Side-chain replacements in an antibody against an acyl carrier protein

The target is an acyl carrier protein from a Clostridiaceae bacterium, and the binder is an antibody Fv.

Target sequence: MKMPNQAKESIAKIVSGALAAVTGQSEDQFNEHTDLIRDLDMDSLALYELVIELEEHYHLQITDEDIDRIKTMGDIISFIGRKLDPGAK

Starting design: VH: EVQLVESGPGLVKPSETLSLTCTVSRFSISFQSWTWIRQPPGKGLEWIGGIDDLRDTTYSSWAKSRVTISVDTSKNQFSLKLSSVTAADTAVYYCARVIRRRERGLYVINLWGQGTLVTVSS VL: DIQMTQSPSSLSASVGDRVTITCQSIKSINDNTLGWYQQKPGKAPKLLIYEASSLRSGVPSRFSGSGSGTDFTLTISSLQPEDFATYYCAGYDSDSGVSTFGQGTKVEIK

The two are predicted to dock like this:
Amino acid sequence: MKMPNQAKESIAKIVSGALAAVTGQSEDQFNEHTDLIRDLDMDSLALYELVIELEEHYHLQITDEDIDRIKTMGDIISFIGRKLDPGAK
Amino acid sequence: EVQLVESGPGLVKPSETLSLTCTVSRFSISFQSWTWIRQPPGKGLEWIGGIDDLRDTTYSSWAKSRVTISVDTSKNQFSLKLSSVTAADTAVYYCARVIRRRERGLYVINLWGQGTLVTVSS
Amino acid sequence: DIQMTQSPSSLSASVGDRVTITCQSIKSINDNTLGWYQQKPGKAPKLLIYEASSLRSGVPSRFSGSGSGTDFTLTISSLQPEDFATYYCAGYDSDSGVSTFGQGTKVEIK
């Protein structure tokens, strides 16, 4: 399901900021295809730290099963988009 | 960007209660696990106890009779009270965040405050 | 509470040495819920290794952890000047919910 572009861009900004905070890397290097492990060298603990930041910002719960499905920045954006608008349209 | 800051009196008289507060920035204290650790001068780290995301408290065996850990969600703080202190309770006290994933068996103290020295002296 | 015994209590080593620190639990640590922490004077501890063998992101690859059950090891393959510090293991007992630190191992310049 496609999100509206404006909502997707807003989520992308927040996710990009959280990734930069956790990894110490520049946001300029991130895009939807950025692989969290291969491109950013995130370990499991860094991924859990990212999840904590996103849970707080969006007031969401992100399960371990959800985390296992996340591989790229785009996966995070899509996941959050679905959680914020699960049944509308 | 998350910061933990210990605050409280640096000097406590024997037999009184040591009272410390940890202020957590940016994150709700209610959804995570938190712990207190201390270190007497020149000695090793001592785990005191913790409070989890379900508000259950757990204490080391030495701490059970004298320690209370509590949460104030309105101030986004958790606190340590240690009663009936002696000189042996002189230590640097750290508050810390625990990343805990029960299904994964994960328990990691990943973020520490700077620590605050509490001296017990007449 | 589980008891965690580190060995040795202190050691002297030179830059480039291989350093091995052991941590032994009286009770088996379920799911290898054991961490290794580094502490320099006047600073809070810093996580190096979690789940017994997983390297924290940003920690140099010369650090490694191994072991399971009751016996755990931290290895520094080639000691660097910045590695002179005190090292602690910490085990978590899932039955009681209690965490316990070892007594620490001070690594000093020879």

All structures and binding outcomes here are computer predictions, not measurements. Binder residues carry H: or L: for the heavy or light chain, and target residues have no prefix. Numbering is sequential along each chain.

The starting design sits along the target helix bearing Leu45, Tyr48 and Ile52. CDR-H3 covers these side chains and reaches Asp64, while CDR-H1 meets Glu53 and Glu56. The light chain lies against the start of the helix and the preceding acidic loop, at Asp41 and Asp43.

1. Where H: glutamate 103 to aspartate is made in CDR-H3, predicted affinity is preserved. Both side chains put a negative charge near Asp64, so shortening the residue presumably leaves the repulsion unresolved. The starting design remains the running best.

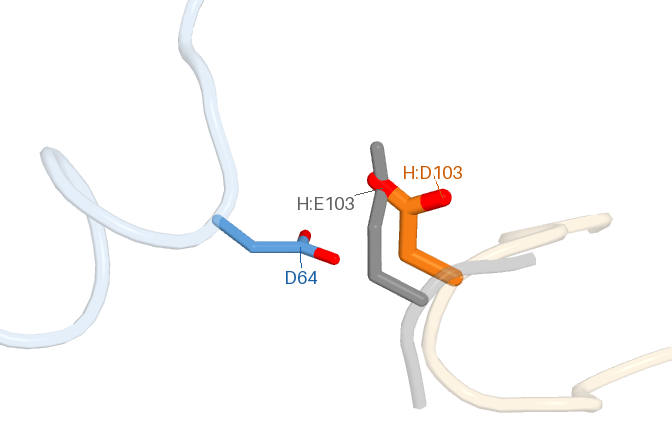
H: glutamate 103 to aspartate beside Asp64, with the old side chain gray, the new one orange and target residues blue. The close-ups each come from a single predicted structure, whose polar contacts are dashed; the discussion ignores those that don't recur across predictions.

2. The next design has H: arginine 97 to lysine, in CDR-H3. Predicted affinity for the target improves. Arginine only grazes Glu49 and Ile52, whereas lysine forms a salt bridge with Glu49, a likely source of the gain. CDR-H1 also resettles: H:Phe27 leaves Ile52 for Ala21 and Glu49, and H:Gln32 hydrogen-bonds to Glu53, though H:Arg26 loses its salt bridge there. This becomes the running best.

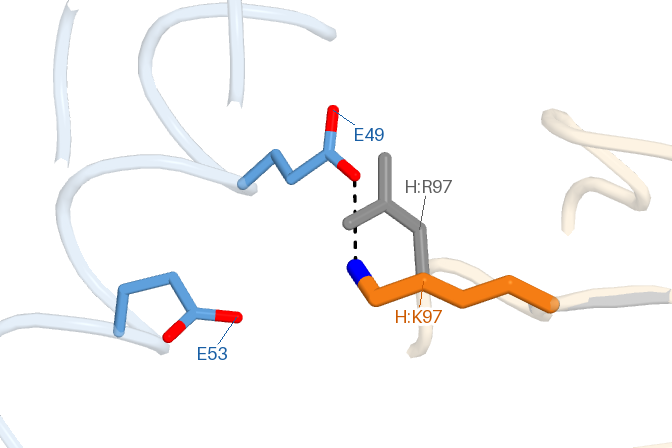
H: arginine 97 to lysine near Glu49 and Glu53, with the old binder laid onto the new pose.

3. With H: arginine 104 to tyrosine in place in CDR-H3, modelled binding is about the same as for the running best. Arginine lies against Tyr48 and hydrogen-bonds to it. Tyrosine keeps the packing but hydrogen-bonds to Asp64 instead, apparently an even trade. Arginine stays.

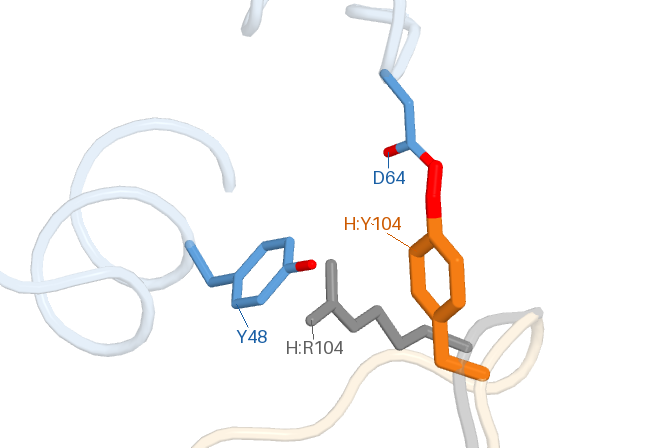
H: arginine 104 to tyrosine, with Tyr48 and Asp64.

4. Where H: leucine 106 to phenylalanine in CDR-H3 joins L: serine 57 to lysine in CDR-L2, predicted affinity slips. Phenylalanine meets Leu45 and Tyr48, as leucine does. Serine hydrogen-bonds to Asp41 and, through its backbone, to Asp43, but lysine only brushes that loop, and the pose shifts. This design alone cannot apportion the loss, and neither replacement is kept.

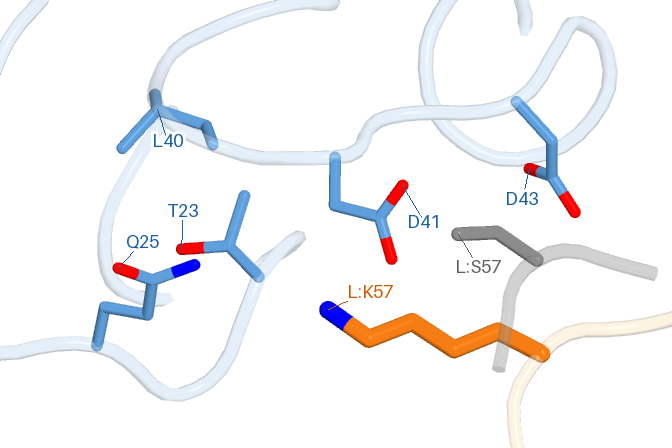
L: serine 57 to lysine, with Thr23, Gln25, Leu40, Asp41 and Asp43.

5. Next comes H: leucine 106 to phenylalanine by itself. Computed affinity worsens. The ring still touches Leu45 and Tyr48, but H:Phe27 loses Ala21 and Glu49, and H:Gln32 loses its bond to Glu53. The extra bulk may alter how the antibody sits, at a cost to CDR-H1. Leucine stays.

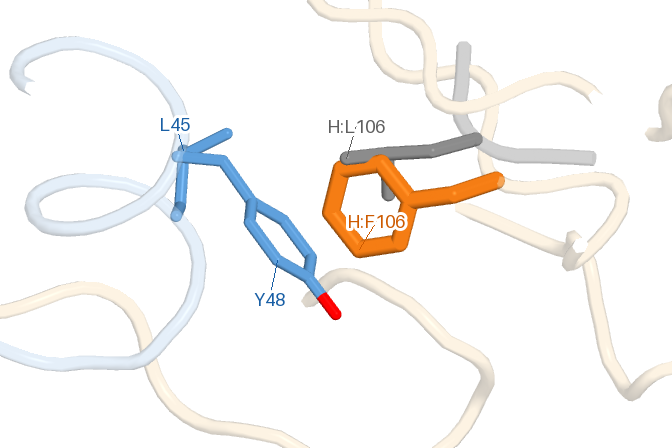
H: leucine 106 to phenylalanine, with Leu45 and Tyr48.

6. With H: lysine 97 to histidine and L: serine 57 to asparagine in place, predicted binding is weaker than for the running best. Asparagine keeps hydrogen bonds to the loop backbone. Histidine, shorter and mostly neutral, loses the Glu49 salt bridge and scarcely reaches Ile52. The missing bridge is a plausible cause, though neither replacement is tested alone. Both are dropped.

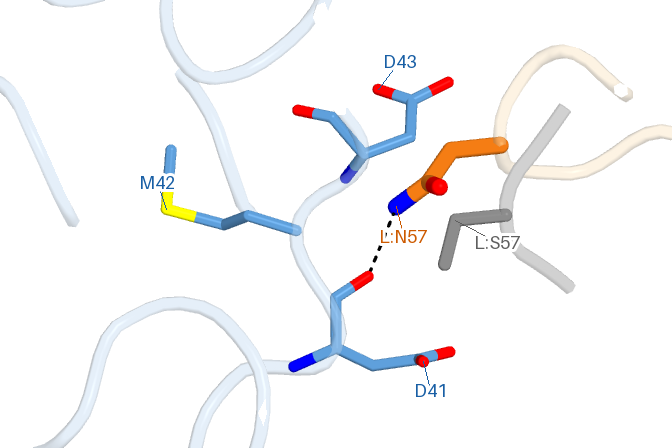
L: serine 57 to asparagine, with Asp41, Met42 and Asp43.

7. Where L: serine 57 to aspartate is made, predicted affinity falls steeply. The hydrogen bonds to Asp41 and Asp43 disappear, leaving contact with Asp43 and a bond to the Ser44 backbone. A carboxylate is probably unwelcome beside this already acidic loop. Serine stays.

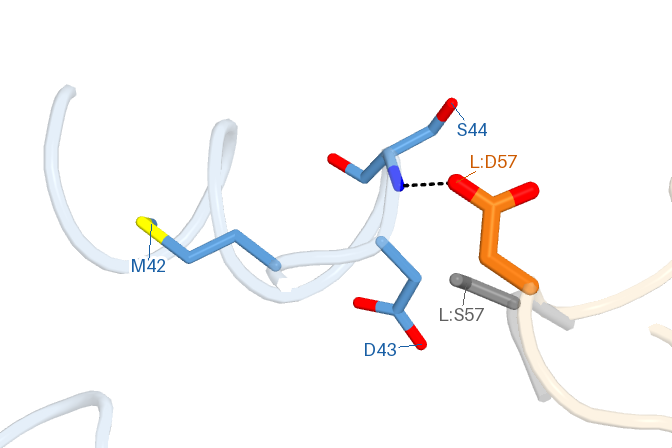
L: serine 57 to aspartate near Met42, Asp43 and Ser44, with the old binder laid onto the new pose.

8. This design carries H: isoleucine 99 to tyrosine, in CDR-H3. Modelled affinity worsens. Isoleucine rests on Leu45 and Glu49, while tyrosine spreads across Leu45, Tyr48 and Ile52. Meanwhile H:Arg101 loses Tyr48 and H:Gln32 loses Glu53, suggesting that the ring gains surface at its neighbours' expense. It is not kept.

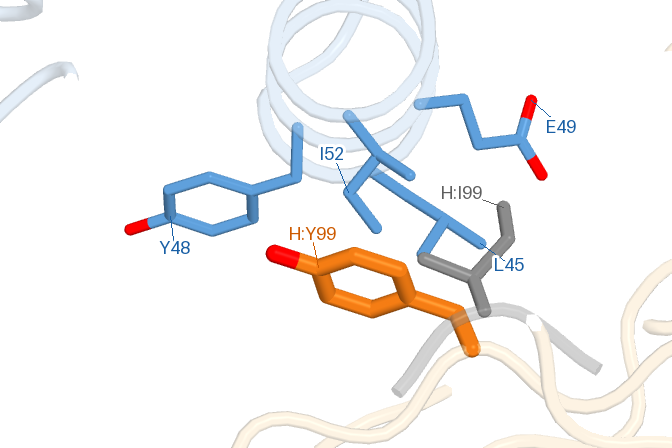
H: isoleucine 99 to tyrosine, with Leu45, Tyr48, Glu49 and Ile52.

9. With L: serine 57 to methionine in place, predicted binding is about the same as for the running best. Methionine gives up the bonds to Asp41, keeps the backbone bond to Asp43, and lies against Met42, Asp43 and Ala46. Packing seems to compensate for the lost polar contacts. The running best is unchanged.

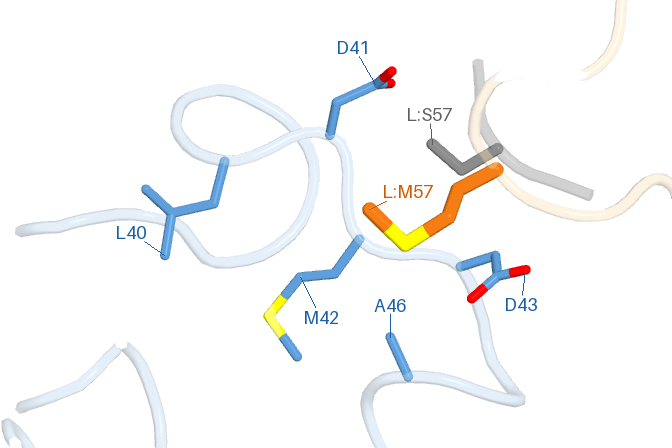
L: serine 57 to methionine, with Leu40, Asp41, Met42, Asp43 and Ala46.

10. Where H: isoleucine 99 to proline and H: valine 108 to isoleucine are made together in CDR-H3, computed affinity slips. Proline keeps the contacts with Leu45 and Glu49, but H:Ile108 hardly reaches Leu45, which valine rests against. Proline's constrained backbone or the larger residue at 108 could disturb the loop's fit. Neither is carried forward.

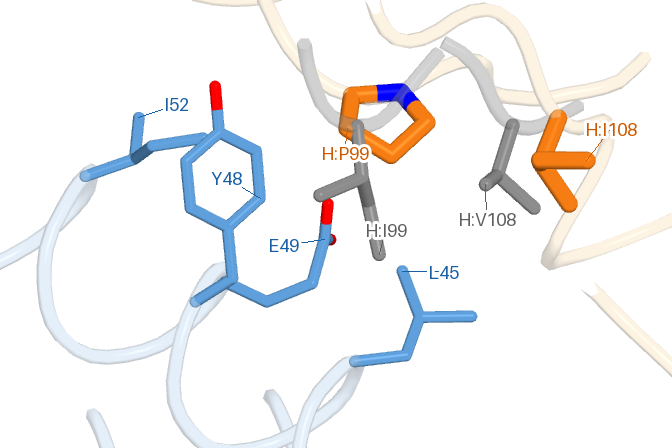
H: isoleucine 99 to proline and H: valine 108 to isoleucine, with Leu45, Tyr48, Glu49 and Ile52.

11. Now L: serine 57 to lysine appears alone. Predicted affinity worsens. Lysine touches Asp41 and Asp43 and keeps the backbone bond to the latter, but it loses serine's bonds to Asp41 and forms no salt bridge. A positive charge near acids evidently needs suitable geometry to help. Serine stays.

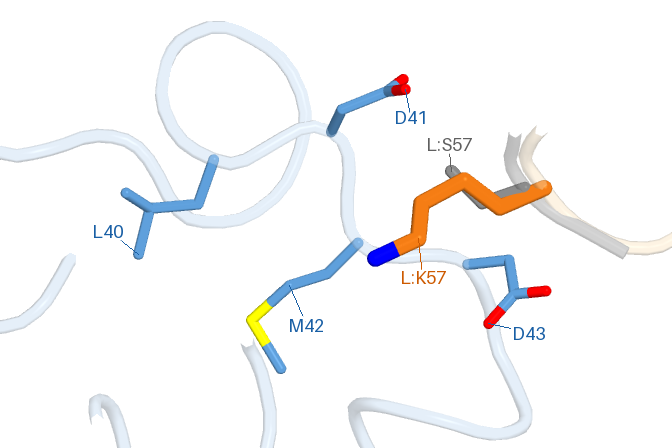
L: serine 57 to lysine, with Leu40, Asp41, Met42 and Asp43.

12. With L: serine 57 to proline in place, modelled binding is about the same as for the running best. Proline touches Asp43 but makes none of serine's hydrogen bonds, so those appear dispensable. A new bond from L:Tyr50 to Asp43 may compensate, although the contacts do not fully explain the tolerance. Proline is not adopted.

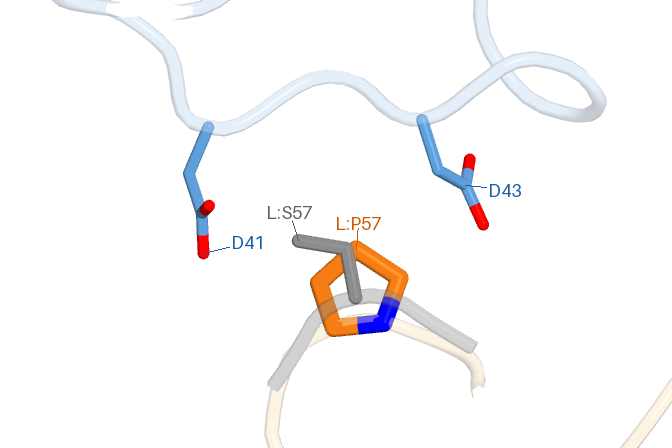
L: serine 57 to proline, with Asp41 and Asp43.

13. Where L: tyrosine 50 to tryptophan is made in the framework, predicted affinity climbs. Tyrosine lies against Asp43 and Leu45, and tryptophan against Ser44 and Leu45. The broader ring may cover the start of the helix better. Elsewhere, H:Arg26 gains contact with Ala21, while H:Asp53 comes unfavorably near Glu56. This is the new running best.

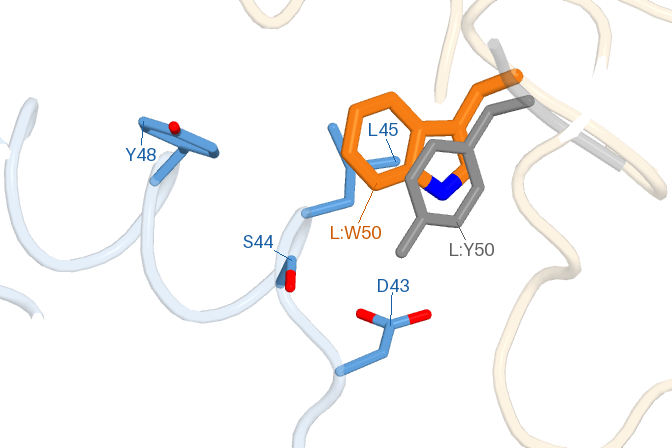
L: tyrosine 50 to tryptophan, with Asp43, Ser44, Leu45 and Tyr48.

14. The next design pairs H: glutamine 32 to asparagine in CDR-H1 with H: arginine 101 to tryptophan in CDR-H3. Computed affinity improves. Asparagine retains the hydrogen bond to Glu53. Arginine touches Tyr48, forms a salt bridge with Glu55 and bonds to the Ile62 backbone. Tryptophan instead nestles among Tyr48, Val51, Ile52 and Ile67 and hydrogen-bonds to Asp64, chemistry that suits a hydrophobic patch with an acidic rim. H:Ser28 and H:Phe31 also gain contacts along the helix. The credit cannot be divided here, and both replacements enter the running best.

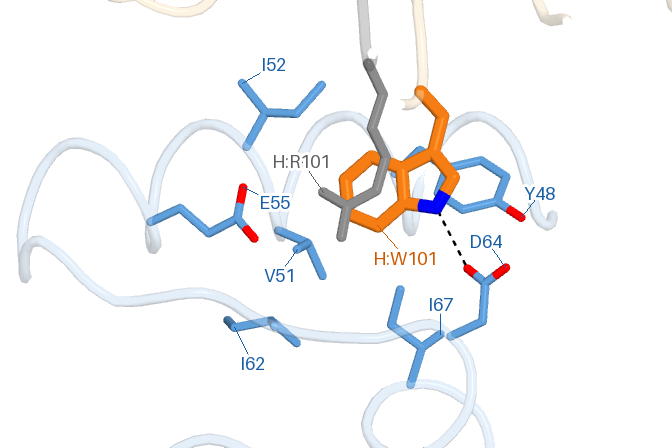
H: arginine 101 to tryptophan, with Tyr48, Val51, Ile52, Glu55, Ile62, Asp64 and Ile67.

15. With H: arginine 26 to valine in place in CDR-H1, predicted binding is about the same as for the running best. Arginine touches Ala20 and Ala21, and valine only Ala21. With no salt bridge at stake, the charge seems to matter little. Arginine stays.

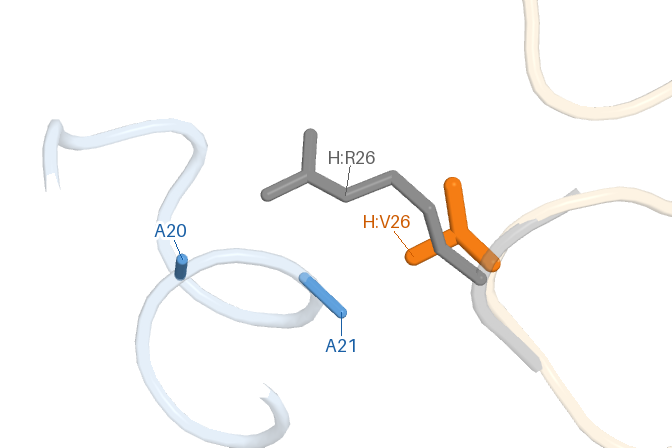
H: arginine 26 to valine, with Ala20 and Ala21.

16. Where H: isoleucine 99 to glutamate is made, predicted affinity drops sharply. Glutamate touches the same Leu45 and Glu49, but sets a charge against the first and a like charge beside the second. Both are probably costly, and H:Ser28 also loses its hold on Glu53 and Glu56. The replacement is dropped.

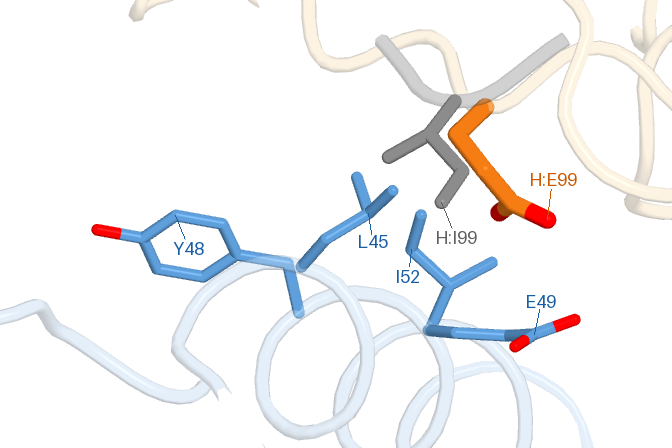
H: isoleucine 99 to glutamate, with Leu45, Tyr48, Glu49 and Ile52.

17. This design has H: isoleucine 99 to phenylalanine. Modelled affinity worsens greatly. The ring adds Tyr48 and Ile52 to isoleucine's contacts, yet H:Ser28 and H:Phe31 lose contacts further along the helix. As with tyrosine, the ring may be too bulky, so hydrophobicity alone seems insufficient. Isoleucine stays.

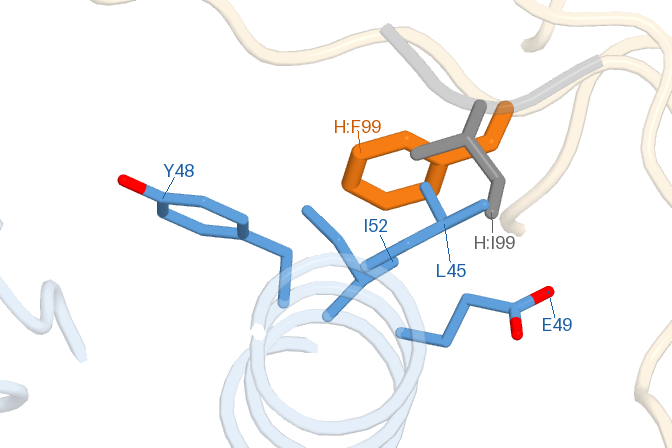
H: isoleucine 99 to phenylalanine, with Leu45, Tyr48, Glu49 and Ile52.

18. With H: tryptophan 101 to phenylalanine in place, predicted binding is weaker than for the running best. Phenylalanine keeps Tyr48 but loses Val51, Ile52 and Ile67, and it cannot hydrogen-bond to Asp64. This suggests that tryptophan's size and ring NH contribute in design 14. Tryptophan stays.

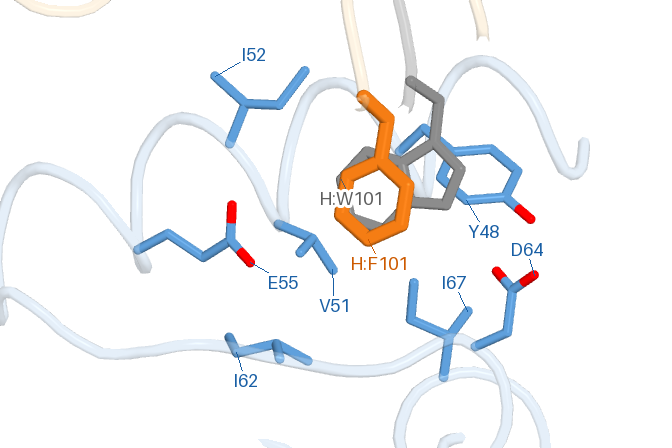
H: tryptophan 101 to phenylalanine, with Tyr48, Val51, Ile52, Glu55, Ile62, Asp64 and Ile67.

The best overall is design 14, which carries H:Asn32, H:Lys97, H:Trp101 and L:Trp50. Its interface is modelled with confidence, and it is predicted to bind far better than the starting design.

Final design: VH: EVQLVESGPGLVKPSETLSLTCTVSRFSISFNSWTWIRQPPGKGLEWIGGIDDLRDTTYSSWAKSRVTISVDTSKNQFSLKLSSVTAADTAVYYCAKVIRWRERGLYVINLWGQGTLVTVSS VL: DIQMTQSPSSLSASVGDRVTITCQSIKSINDNTLGWYQQKPGKAPKLLIWEASSLRSGVPSRFSGSGSGTDFTLTISSLQPEDFATYYCAGYDSDSGVSTFGQGTKVEIK

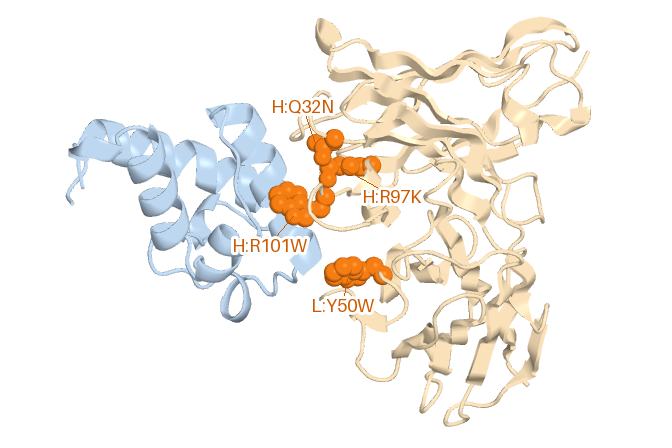
The final complex, with the target pale blue, the binder pale orange and side chains that differ from the start as orange spheres.

Against this target, the predictions favor fitted hydrophobic cover for the helix, edged with polar partners for its acids. Tryptophan suits H:101, among Tyr48, Val51, Ile52 and Ile67, and also L:50, over Ser44 and Leu45. Around Leu45, the preference is for aliphatic side chains: H:Ile99, H:Leu106 and H:Val108. H:Lys97 supplies a salt bridge to Glu49, and an amide at H:32 hydrogen-bonds to Glu53. Position L:57 accepts the neutral serine, methionine or proline, while H:26, H:103 and H:104 each tolerate the one alternative tried.

The predictions disfavor aromatic rings at H:99 and H:106, a smaller ring at H:101, and lysine at L:57. They weigh heavily against a new negative charge at H:99 or L:57, where the target already presents its own.